Biochemist: Which surface of the target does this nanobody cover? The target is the flagellar protein FliS from Veillonellaceae.

Target sequence: MTGQLQRNRSVSKDTERRKAMNTMYDAVMKMEQLLGVYERLIDDLAGYMKENGIDYTNDDSVHPAIMLYSEAGRIYSRLLRTRKMEDLLRMEGEYNLMNGMVNEMKAGAWANLSGEDVSRKVM

Starting nanobody: EVQLVESGGGLVQPGGSLRLSCAASGRTFGTLFMGWYRQAPGKGRELVAGILWTGGTTGYADSVKGRFTISRDNAKNTLYLQMNSLRPEDTAVYYCAFYINLNPNNPNDTEWYWGQGTLVTVSS

Structural biologist: It covers a helical surface that mixes hydrophobic and charged side chains, along with an adjoining acidic loop. All structures here are computed rather than measured, as is every verdict on whether a mutation strengthens, weakens or maintains binding. Numbering runs sequentially along each chain, without an antibody scheme.

Biochemist: The first trial makes Leu52→Met in the binder's CDR2 and Pro107→Val in CDR3. What happens?

Structural biologist: Leu52 rests against target Met67 and Glu71, while Pro107 only grazes Asn96 and Leu97. The pair is computed to be favorable and gives us the working design. Met52 also reaches target Met101, and Val107 settles against Asn96 and Leu97. Binder Thr54 gains packing as Trp53 loses some. Better hydrophobic filling probably helps, though neither mutation can take sole credit.

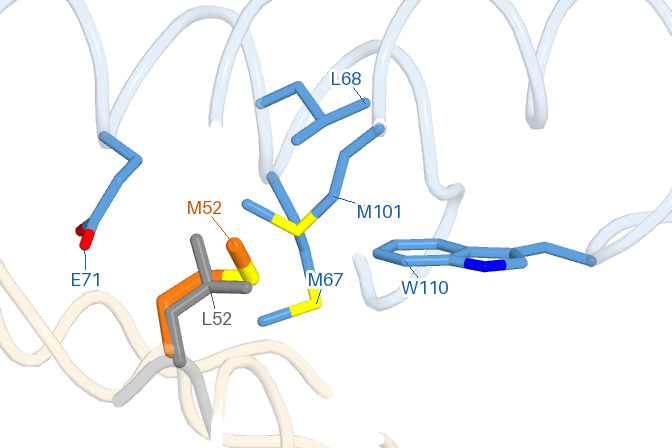
Leu52→Met, with the old side chain gray, the new one orange, and target residues including Met67, Glu71 and Met101 blue. In every panel, a dashed line is a polar contact in that particular model; the text counts only contacts that most of the models share.

Biochemist: What about Tyr99→Phe in CDR3?

Structural biologist: Tyr99 hydrogen-bonds to target Glu104 and leans on Trp110. Removing its hydroxyl is computed to be unfavorable, so tyrosine stays. Phenylalanine lies against target Met101 and Glu104, but that packing apparently cannot replace the hydrogen bond.

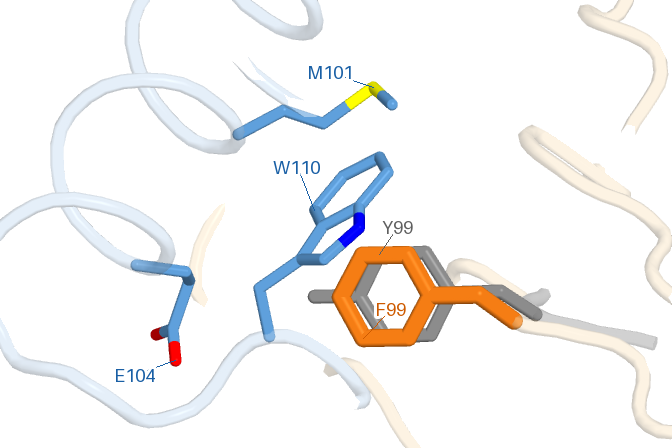
Tyr99→Phe beside target Met101, Glu104 and Trp110.

Biochemist: And Thr58→Pro in CDR2 with Asn101→Gly in CDR3?

Structural biologist: Thr58 skims target Asp59, Asp60 and Met67, and binder Asn101 sits against Leu97. Together they are computed to be strongly unfavorable. Proline only brushes Asp60, glycine makes no lasting contact, and binder Thr54 loses its hold on target Glu71, Ile75 and Glu94. Proline may distort CDR2, glycine may loosen CDR3, or both.

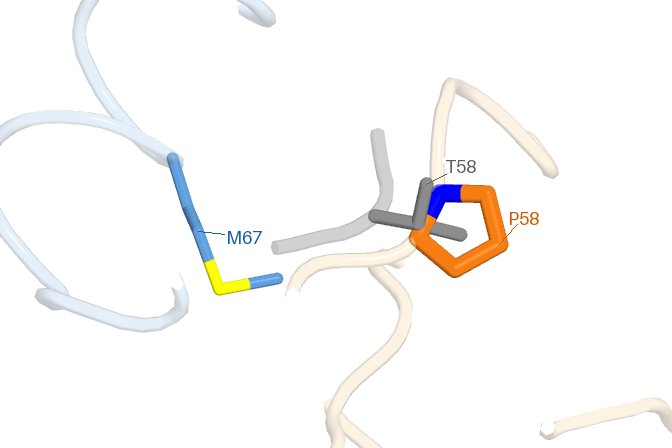
Thr58→Pro near target Med67.

Biochemist: How do Gly55→Asp in CDR2 and Val107→Ile fare?

Structural biologist: The Gly55 backbone hydrogen-bonds to target Glu71, and Val107 contacts Asn96 and Leu97. This trial is computed to be very unfavorable, despite a new salt bridge from Asp55 to target Arg78. Ile107 loses Leu97, and binder Gly56 loses its backbone bond to Glu71. An acid near Glu71 or a poorly fitting isoleucine could outweigh the salt bridge.

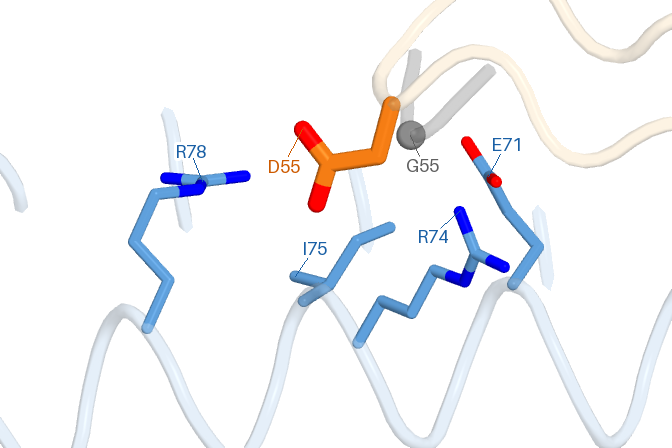
Gly55→Asp with target Glu71, Arg74, Ile75 and Arg78.

Biochemist: What comes of Met52→Trp with Gly59→Phe, both in CDR2?

Structural biologist: Met52 touches target Met67, Glu71 and Met101, while Gly59 lightly meets Asp60, Ser61, Val62 and Met67. The combination is computed to be highly unfavorable. Tryptophan adds target Leu68 and Trp110, and phenylalanine lies on Met67 and Ser70, but binder Thr54 and Gly55 lose their backbone bonds to Glu71. The rings seem to gain packing at the cost of loop geometry.

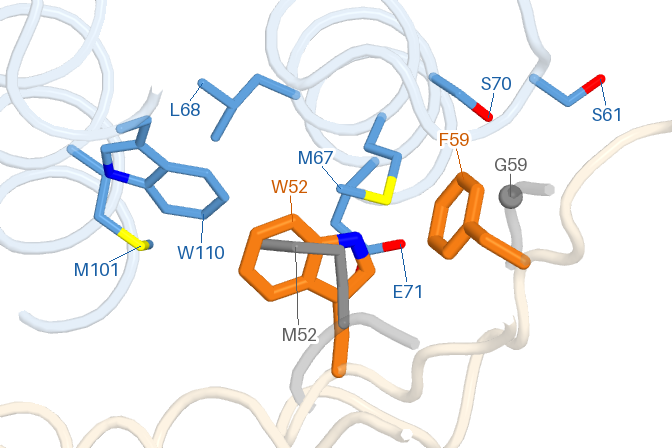
Met52→Trp and Gly59→Phe among target Met67, Leu68, Ser70, Glu71, Met101 and Trp110.

Biochemist: And Gly59→Asp alone?

Structural biologist: That glycine borders the target loop carrying Asp60. The mutation is computed to be strongly unfavorable, and no reliable binding pose emerges. Crowding or repulsion from the acidic loop is plausible, but there are no trustworthy contacts to check.

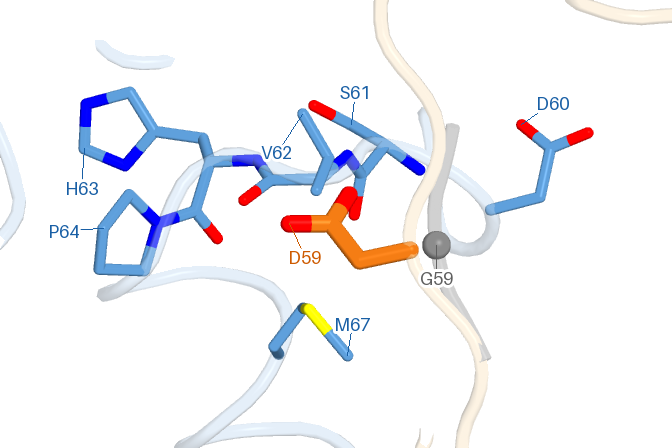
Gly59→Asp laid onto the earlier design's pose, near target Asp60, Ser61, Val62 and Met67.

Biochemist: Suppose CDR2 takes Gly55→Ala and Thr57→Ser.

Structural biologist: Both original residues hydrogen-bond to target Glu71, and Thr57 also bonds to Arg74 and rests on Met67. The result is computed to be about neutral, so the working design stands. Alanine keeps its backbone bond and touches target Arg74, while serine keeps the bonds to Glu71 and meets Ser70. Preserving that network probably explains the tolerance.

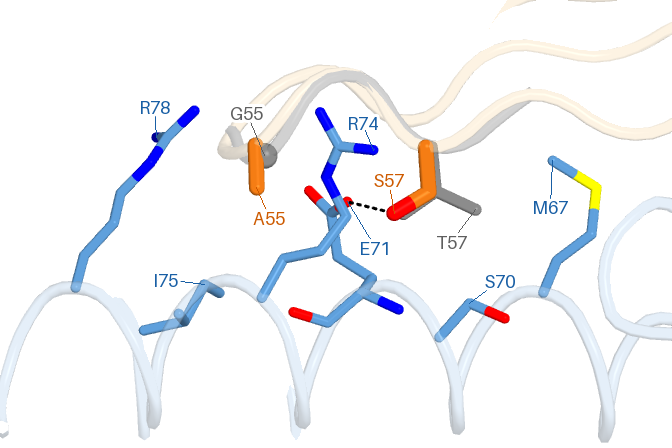
Thr57→Ser and Gly55→Ala with target Met67, Ser70, Glu71 and Arg74.

Biochemist: What does Gly50→Ser do, at the start of CDR2?

Structural biologist: Gly50 makes glancing contact with target Val62 and Met67. Serine is computed to be unfavorable. It adds no real contact, while binder Phe33 loses Met67 and binder Tyr60 loses its backbone bond to Val62. Even a small side chain seems to disturb the neighbors.

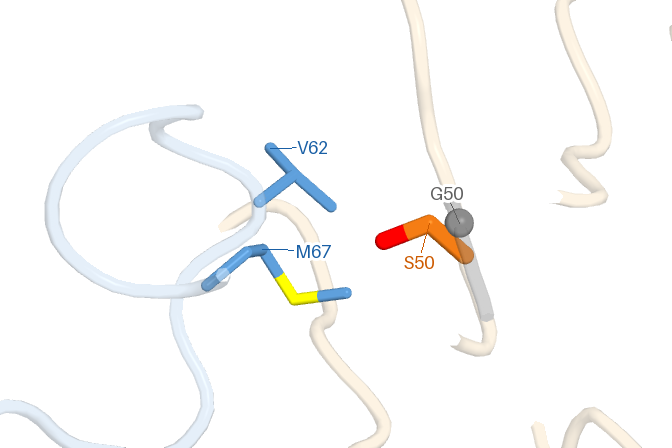
Gly50→Ser beside target Val62 and Met67.

Biochemist: How about Thr57→Asp?

Structural biologist: Thr57 bonds to target Arg74 and to both the side chain and backbone of Glu71. Aspartate is computed to be very unfavorable, leaving the binder without a dependable pose. It likely fails because a hydroxyl donor becomes a negative charge beside Glu71.

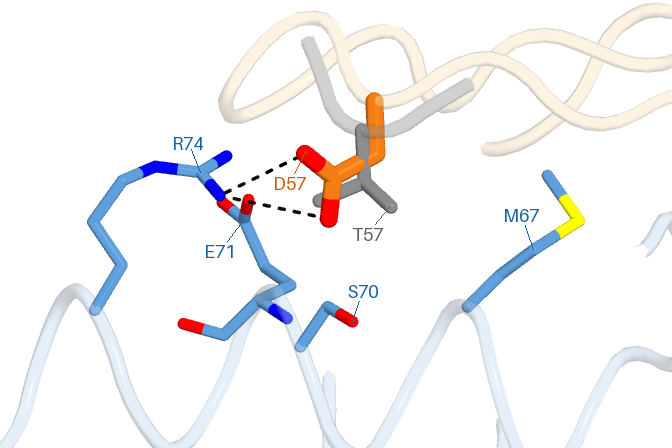
Thr57→Asp with target Met67, Ser70, Glu71 and Arg74.

Biochemist: And Gly50→Tyr?

Structural biologist: The glycine sits just within reach of target Val62 and Met67. This mutation is computed to be strongly unfavorable. Tyrosine presses against Met67, but the binder shifts, and its Tyr60 loses both backbone bonds to target Asp60 and Val62. The ring probably acts as a wedge.

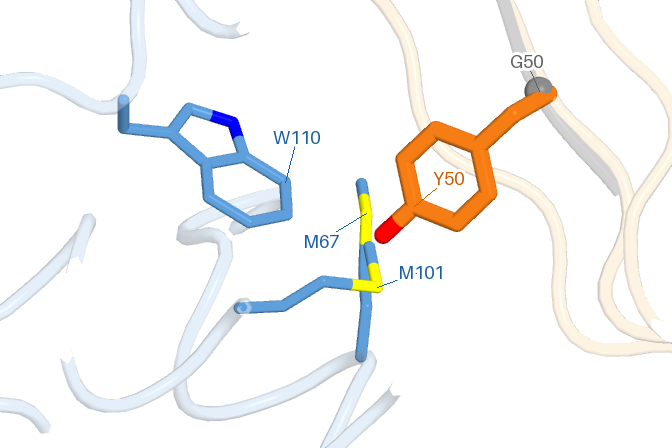
Gly50→Tyr, with the old binder laid onto the new pose, near target Met67, Met101 and Trp110.

Biochemist: What if Thr57→Ser comes with Tyr99→Gly?

Structural biologist: Thr57 engages target Glu71 and Arg74, and Tyr99 engages Glu104 and Trp110. The pair is computed to be highly unfavorable. Serine retains the hydrogen bonds, but Gly99 has no stable partner, and binder Met52 and Val107 lose target Met101 and Leu97, respectively. Since serine is tolerated alongside Ala55, losing tyrosine is the likelier cause.

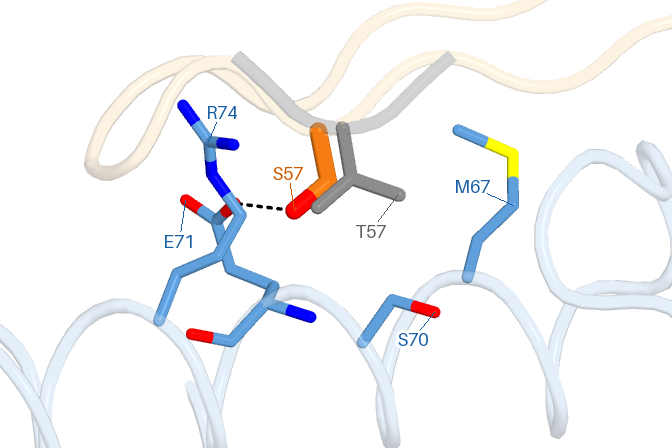
Thr57→Ser beside target Met67, Ser70, Glu71 and Arg74.

Biochemist: What about Thr110→Asn in CDR3?

Structural biologist: Binder Thr110 scarcely reaches target Glu104. Asparagine is computed to be favorable and joins the working design. It hydrogen-bonds to Glu104, although binder Thr57 loses its packing against Met67. The amide probably carries a donor just far enough to meet the carboxylate.

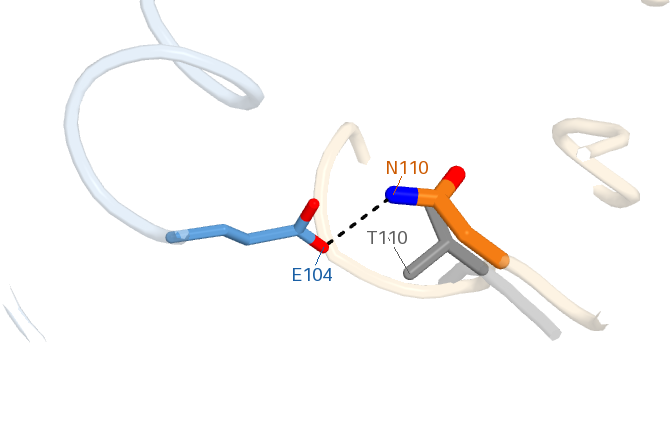
Thr110→Asn beside target Glu104.

Biochemist: How does Gly50→Tyr behave on this background?

Structural biologist: Gly50 still only brushes target Val62 and Met67. Once again, tyrosine is computed to be strongly unfavorable. It contacts both and bonds to the backbone of target Ser61, but binder Tyr60 loses its backbone pairing with Asp60 and Val62. Binder Asp62 also approaches the like-charged target Asp60. The new contacts apparently cannot repay that disruption.

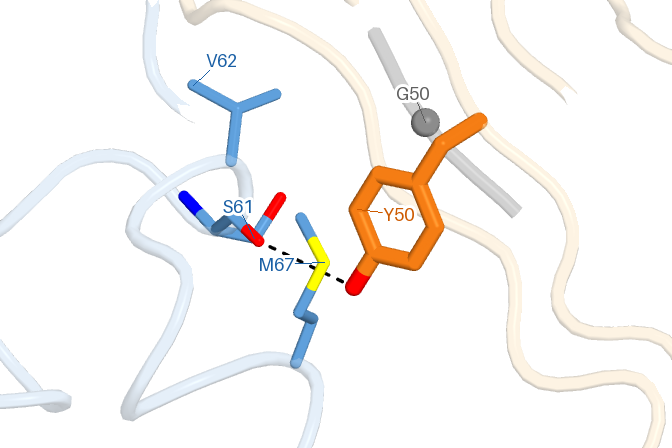
Gly50→Tyr with target Ser61, Val62 and Met67.

Biochemist: And Gly55→Asn with Asn101→Glu?

Structural biologist: The Gly55 backbone bonds to target Glu71 and Arg74, and binder Asn101 lies against Leu97. These mutations are computed to be very unfavorable, with no convincing pose. Asparagine might strain the turn, or glutamate might sit poorly against leucine, but the cause remains unresolved.

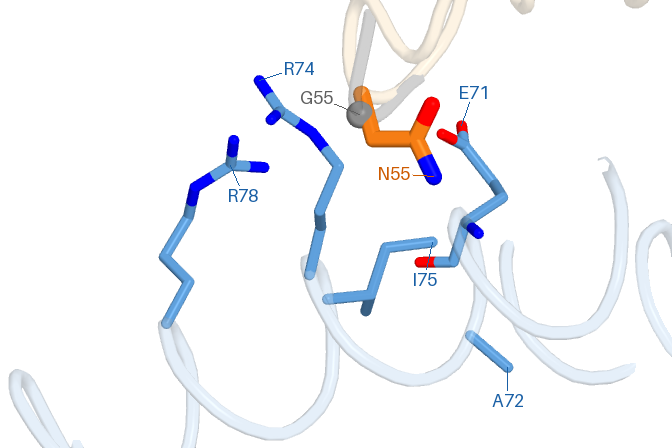
Gly55→Asn laid onto the earlier design's pose, near target Glu71, Arg74, Ile75 and Arg78.

Biochemist: What follows from Gly55→Ala with Thr58→Ala?

Structural biologist: Gly55 has those same backbone bonds, while Thr58 only skirts target Asp59, Asp60 and Met67. The trial is computed to be essentially neutral, and neither mutation is kept. Ala55 retains the Glu71 bond and trades the Arg74 bond for packing. Ala58 remains peripheral, suggesting that the threonine side chain contributes little.

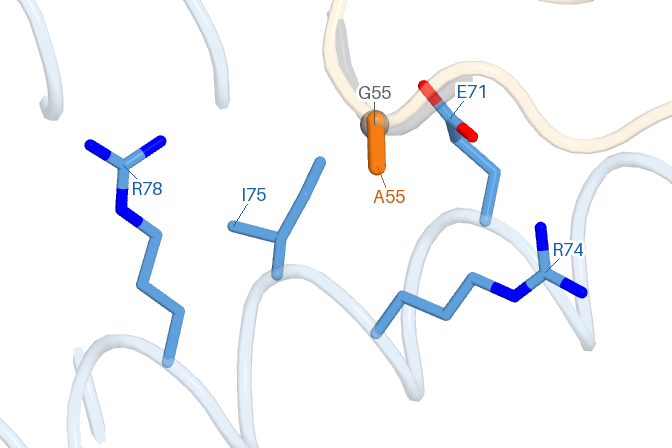
Gly55→Ala with target Glu71, Arg74, Ile75 and Arg78.

Biochemist: How does Met52→Val fare?

Structural biologist: Met52 now nestles among target Met67, Glu71, Met101 and Trp110. Valine is computed to be highly unfavorable. It keeps only Met67 and Glu71, and binder Asn110 loses its bond to Glu104. The short, branched side chain probably cannot span this patch.

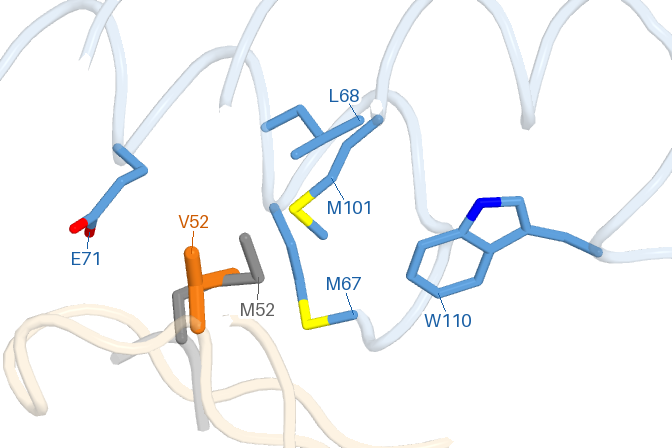
Met52→Val among target Met67, Glu71, Met101 and Trp110.

Biochemist: And Thr57→Glu?

Structural biologist: Thr57 lies against target Ser70 and hydrogen-bonds to Glu71. Glutamate is computed to be strongly unfavorable, and the pose becomes uncertain. As with aspartate, repulsion from Glu71 and loss of the hydroxyl are the likely reasons.

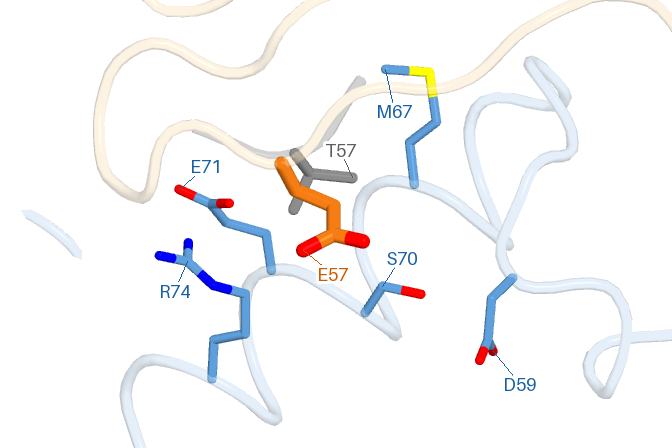
Thr57→Glu near target Met67, Ser70, Glu71 and Arg74.

Biochemist: Which design comes out best overall?

Structural biologist: The one carrying Leu52→Met, Pro107→Val and Thr110→Asn. It is computed to be far more favorable than the start, with a confidently predicted interface.

Final sequence: EVQLVESGGGLVQPGGSLRLSCAASGRTFGTLFMGWYRQAPGKGRELVAGIMWTGGTTGYADSVKGRFTISRDNAKNTLYLQMNSLRPEDTAVYYCAFYINLNPNNVNDNEWYWGQGTLVTVSS

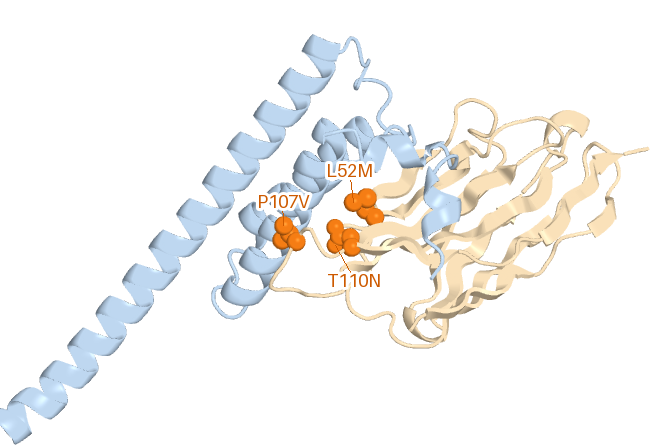
The final complex, with the target pale blue, the binder pale orange, and side chains that differ from the start as orange spheres.

Biochemist: So what does this target want from a binder?

Structural biologist: The predictions favor hydrogen-bond donors around two target glutamates. Glu71 takes the backbone of binder residues 54 to 57 and a small hydroxyl side chain at 57, while Glu104 takes binder Tyr99 and Asn110. They also favor a long, flexible methionine at binder 52 against target Met67, Met101 and Trp110, accompanied by valine at 107 against Asn96 and Leu97. Glycine at binder 50 appears to let Tyr60 pair its backbone with the target loop.

The predictions argue against acids at binder 57 or 59, added bulk at 50, valine at 52 and losing the hydroxyl at 99. From paired mutations only, alanine looks tolerable at 55 and 58, whereas large rings at 52 and 59 look risky. Extra contacts are not expected to strengthen binding when they cost the backbone hydrogen bonds to target Glu71, Asp60 or Val62.